The target is the bacterial addiction module toxin RelE.

Target sequence: MHRLLFTTQAKKDYEALHGKLKAQVDKGLERICKNPHVGKPLGGELKGSRSERVSSFRIIYRIYEKTVEVLVLVIEHRKSVYGGH

Starting antibody Fv, with heavy and light chains each numbered sequentially: VH: DVQLQESGPSLVKPSQTLSLTCSVTGDSITSDYWSWIRKFPGNRLEYMGYVDSDGNTFYNPSLKSRISITRDTSKNQYYLDLNSVTTEDTATYYCANILGEYWGQGTLVTVSA VL: DIVLTQSPATLSVTPGNSVSLSCRASQSVGELLHWYQQKSHESPRLLIKAVEFRDSGIPSRFSGSGSGTDFTLSINSVETEDFGMYFCQQDGSRPDTFGGGTKLEIK

Every structure and effect on binding described here is a computational prediction, not a measurement.

Q: Light Glu31, in CDR-L1, rests against target Thr7 and Thr8 and hydrogen-bonds to the backbone of Thr8 and Gln9. Is asparagine in its place predicted to be good or bad for binding?

A: Bad, so the starting design remains the incumbent. Asn31 contacts and hydrogen-bonds to target Thr7, which light Phe53 now also touches. The shorter side chain probably cannot reach the backbone groups that glutamate holds.

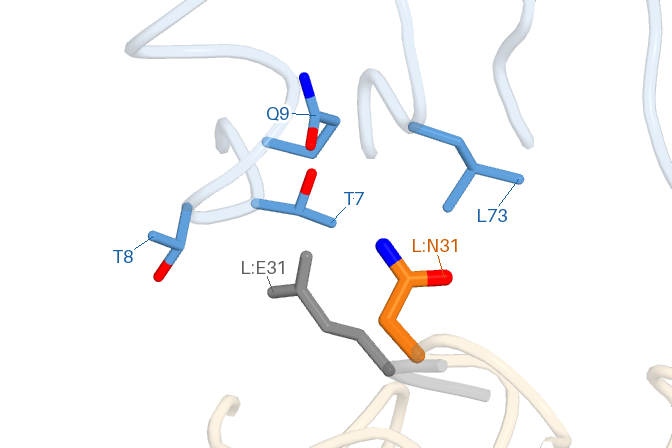
Asparagine (orange) in place of light Glu31 (gray), with target Thr7, Thr8 and Gln9 (blue). In every panel, a dashed line is a polar contact in that particular model; the text counts only contacts that most of the models share.

Q: Light Phe53, in CDR-L2, lies against target Leu5, Phe6 and Leu71. Does aspartate in its place weaken or strengthen the predicted association?

A: It weakens it greatly, and the variant cannot be placed reliably on the target. These strand residues form a hydrophobic patch, which likely suits an aromatic ring far better than a small, charged group.

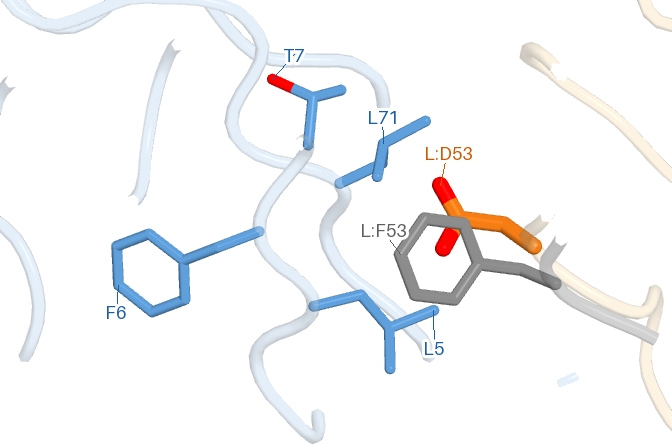
Aspartate in place of light Phe53, overlaid on the incumbent's pose, with target Leu5, Phe6 and Leu71.

Q: Light Arg94, in CDR-L3, contacts target Gly44, Glu45 and Lys47, and its backbone hydrogen-bonds to Glu45. True or false: leucine in its place is expected to favor binding.

A: True, and this variant becomes the incumbent. Leu94 keeps the backbone bond and still meets target Gly44 and Lys47. It may help by covering that loop without putting a positive charge beside the lysine.

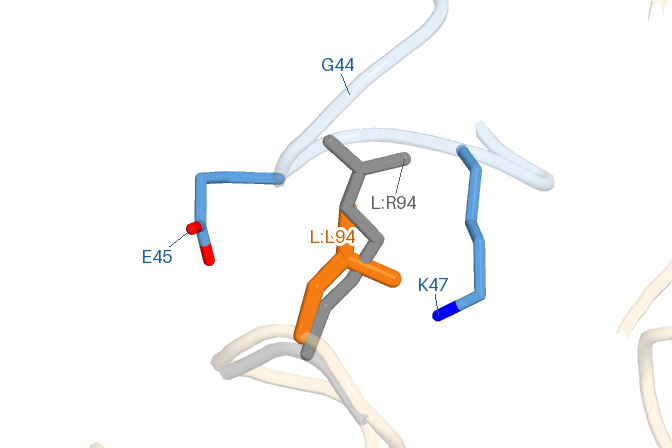
Leucine in place of light Arg94, with target Gly44, Glu45 and Lys47.

Q: Light Leu32, in CDR-L1, sits against target Leu73. What is the predicted consequence of alanine in its place?

A: A steep decline. Ala32 makes no consistent contact with the target, which suggests that a methyl group is too small to cover this hydrophobic spot.

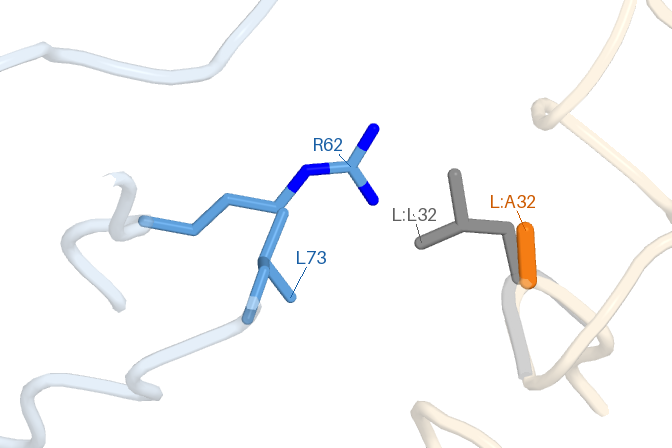
Alanine in place of light Leu32, with target Arg62 and Leu73.

Q: Light Ala50, in CDR-L2, only grazes target Leu71. Does serine in its place make the modelled binder less effective?

A: Yes, less effective. Ser50 makes the same marginal contact, so contacts alone do not explain the loss. A hydroxyl may be unwelcome beside the leucine.

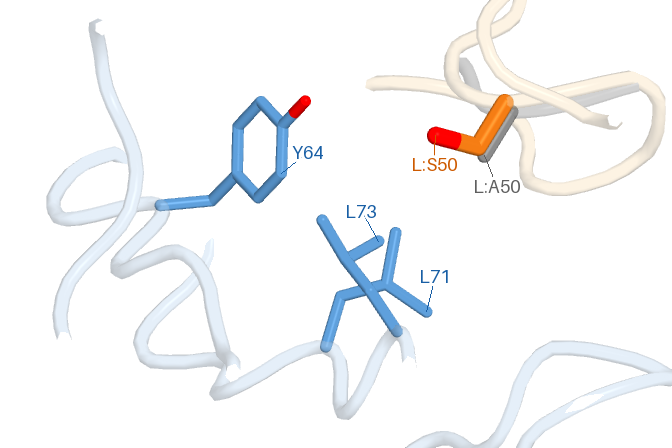
Serine in place of light Ala50, with target Tyr64, Leu71 and Leu73.

Q: Does valine in place of that same light Ala50, at the edge of target Leu71, make a better predicted binder?

A: No, it is about the same, and alanine stays. Val50 presses more fully against target Leu71. Together with the serine result, this suggests that polarity matters more here than a little extra bulk.

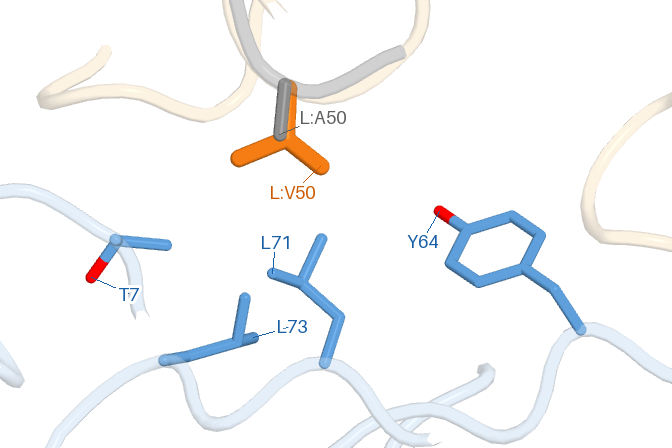
Valine in place of light Ala50, with target Thr7, Tyr64, Leu71 and Leu73.

Q: Heavy Ile98, in CDR-H3, leans on target Lys47. Is valine in its place good or bad for computed binding?

A: Good, and the change joins light Leu94 in the incumbent. Val98 gives up the lysine contact and merely brushes target Gly48. That does not explain the gain, though a smaller residue might let the target loop settle more comfortably.

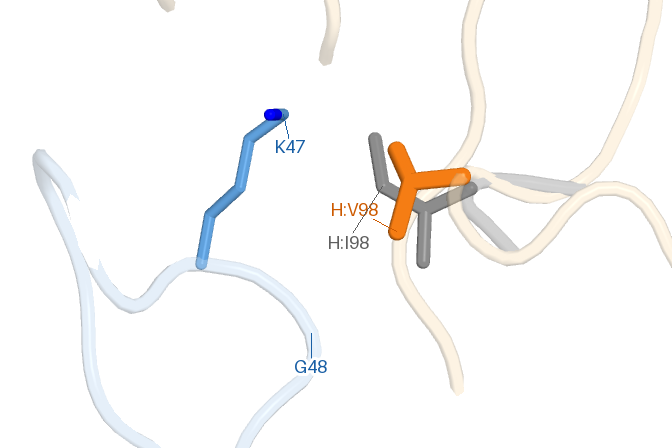
Valine in place of heavy Ile98, with target Lys47 and Gly48.

Q: Heavy Ser53, in CDR-H2, just reaches target Pro41. Heavy Glu101, in CDR-H3, contacts target Tyr64 and Lys66 and hydrogen-bonds to the backbone of Glu65 and Lys66. Do leucine in place of Ser53 and alanine in place of Glu101 together weaken or strengthen the predicted association?

A: They strengthen it, and both are carried forward. Leu53 settles onto target Pro41, while Ala101 retains only a hydrogen bond from its own backbone to target Lys66. Heavy Tyr33 gains a bond to the backbone of target Ser49, and heavy Leu99 now meets target Gly48. A closer fit along this loop may be responsible, but neither change is tested alone.

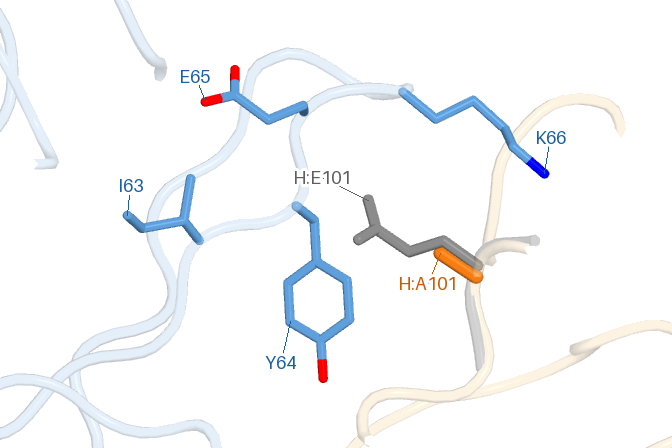
Alanine in place of heavy Glu101, with target Tyr64, Glu65 and Lys66.

Q: Heavy Ser31, in CDR-H1, has only glancing contact with target His37 and Arg50. True or false: lysine in its place is predicted to favor binding.

A: False; predicted binding is essentially unaffected, and serine stays. Lys31 is no more engaged, probably because this position lies on the rim of the interface.

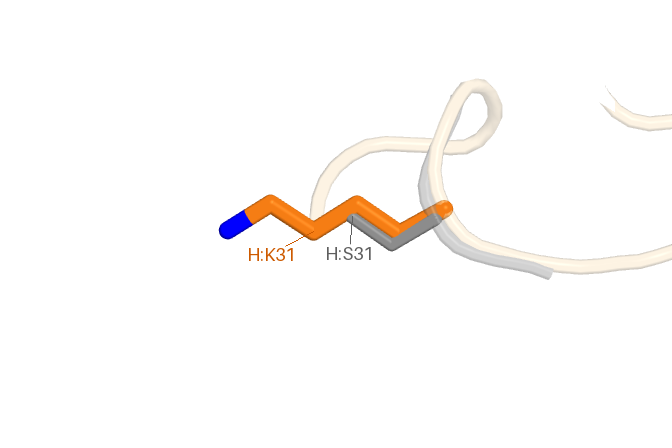
Lysine in place of heavy Ser31, with no target residue near enough to draw.

Q: Light Asp96, in CDR-L3, forms a salt bridge with target Lys47. What is the computed effect on binding of glutamate in its place?

A: Decline. Glu96 keeps the bridge and also lies against the lysine, but heavy Tyr47 loses its contact with that target residue. The longer side chain may crowd an already snug site.

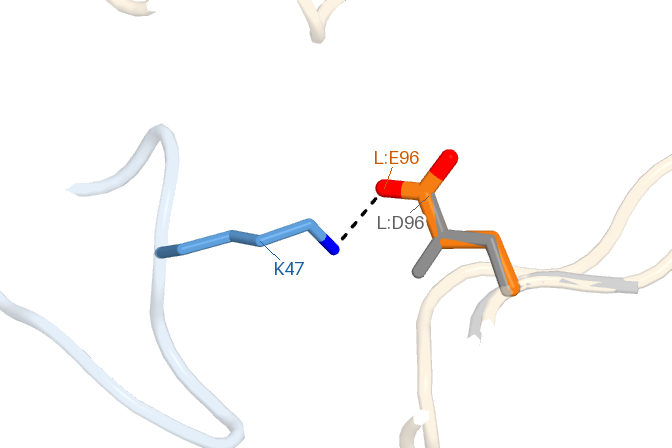
Glutamate in place of light Asp96, with target Lys47.

Q: Heavy Tyr33, in CDR-H1, hydrogen-bonds to the backbone of target Leu42 and Ser49 and touches Leu42, Lys47 and Gly48. Is phenylalanine in its place expected to make the binder less effective?

A: Yes, far less. Phe33 keeps only the contact with target Lys47. Since just a hydroxyl is removed, its hydrogen bonds probably anchor this loop.

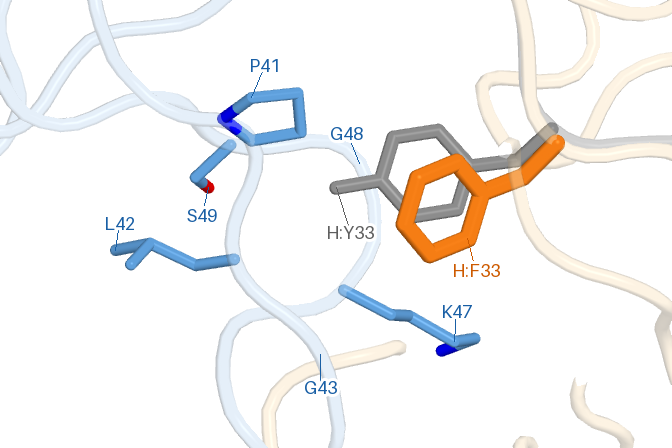
Phenylalanine in place of heavy Tyr33, with target Leu42, Lys47, Gly48 and Ser49.

Q: Light Ser93, in CDR-L3, skims target Glu45. Does tyrosine in its place make a better modelled binder?

A: No, it is much the same, so the incumbent stands. Tyr93 hydrogen-bonds to target Glu45 through its own backbone, and the ring appears to add little.

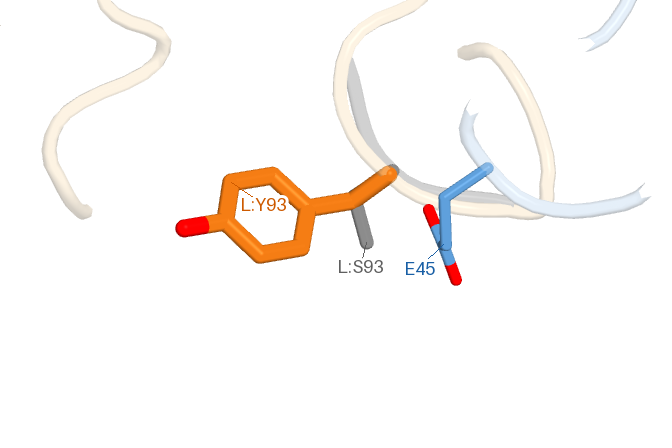
Tyrosine in place of light Ser93, with target Glu45.

Q: Heavy Tyr50, in CDR-H2, flanks target Lys47. Is threonine in its place good or bad for predicted binding?

A: Neither, and tyrosine is retained. Thr50 still touches the lysine. Heavy Phe58 picks up target Gly43, Gly44 and Lys47, while heavy Leu99 loses target Gly48, so gains and losses may cancel.

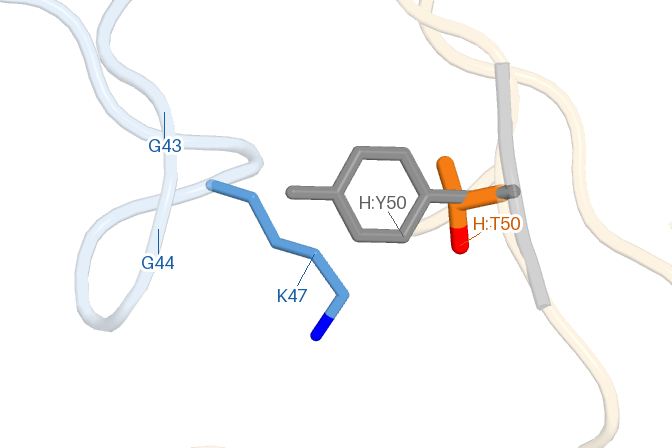
Threonine in place of heavy Tyr50, with target Gly43, Gly44 and Lys47.

Q: Light Asp91, in CDR-L3, makes a salt bridge with target Arg62. Does arginine in its place weaken or strengthen the computed association?

A: It weakens it severely, leaving no dependable model of the complex. The likely cause is that a bulky positive side chain now faces another, turning attraction into repulsion.

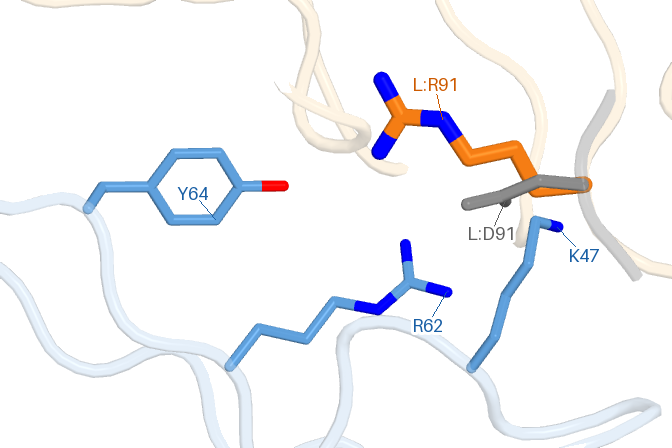
Arginine in place of light Asp91, overlaid on the incumbent's pose, with target Lys47, Arg62 and Tyr64.

Q: Light Lys49, a framework residue, lies along target Tyr64 and forms a salt bridge with target Glu69. True or false: isoleucine in its place is expected to favor binding.

A: False; it is predicted to disfavor binding. Ile49 still meets target Tyr64, but the bridge disappears and light Phe53 loses contact with target Phe6. Nonpolar contact apparently cannot replace the charge pair.

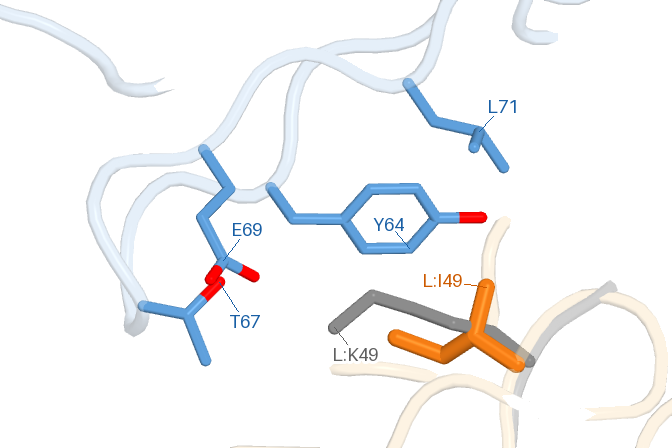
Isoleucine in place of light Lys49, with target Tyr64, Thr67, Glu69 and Leu71.

Q: Which design is best overall?

A: The one with leucine in place of light Arg94, valine in place of heavy Ile98, leucine in place of heavy Ser53 and alanine in place of heavy Glu101. Its interface is modelled with confidence, and it is predicted to bind far better than the starting design.

Final sequence: VH: DVQLQESGPSLVKPSQTLSLTCSVTGDSITSDYWSWIRKFPGNRLEYMGYVDLDGNTFYNPSLKSRISITRDTSKNQYYLDLNSVTTEDTATYYCANVLGAYWGQGTLVTVSA VL: DIVLTQSPATLSVTPGNSVSLSCRASQSVGELLHWYQQKSHESPRLLIKAVEFRDSGIPSRFSGSGSGTDFTLSINSVETEDFGMYFCQQDGSLPDTFGGGTKLEIK

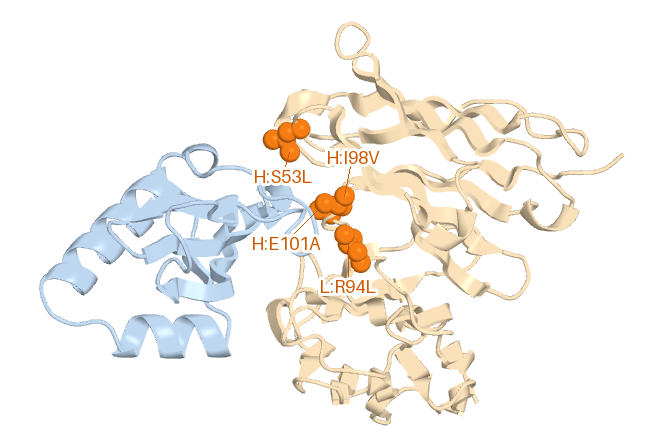
The final complex, with the target pale blue, the binder pale orange and the changed side chains as orange spheres.

Q: What does this target want from a binder?

A: On the light chain, the predictions favor large hydrophobic residues, Phe53 and Leu32, over target Leu5, Phe6, Leu71 and Leu73. They also favor matched charges: light Asp91 for target Arg62, the short light Asp96 for target Lys47, and light Lys49 for target Glu69. Heavy Tyr33 and light Glu31 supply side chains able to hydrogen-bond to the target backbone.

Along the target loop from Pro41 to Ser49, the predictions prefer modest nonpolar residues: light Leu94, heavy Val98 and heavy Leu53, the last introduced only together with heavy Ala101. Heavy positions 31 and 50 and light position 93 tolerate the changes tried. The predictions argue against stripping the hydroxyl from heavy Tyr33, shortening light Glu31, breaking or crowding the salt bridges, and placing undersized or polar side chains against the hydrophobic patch.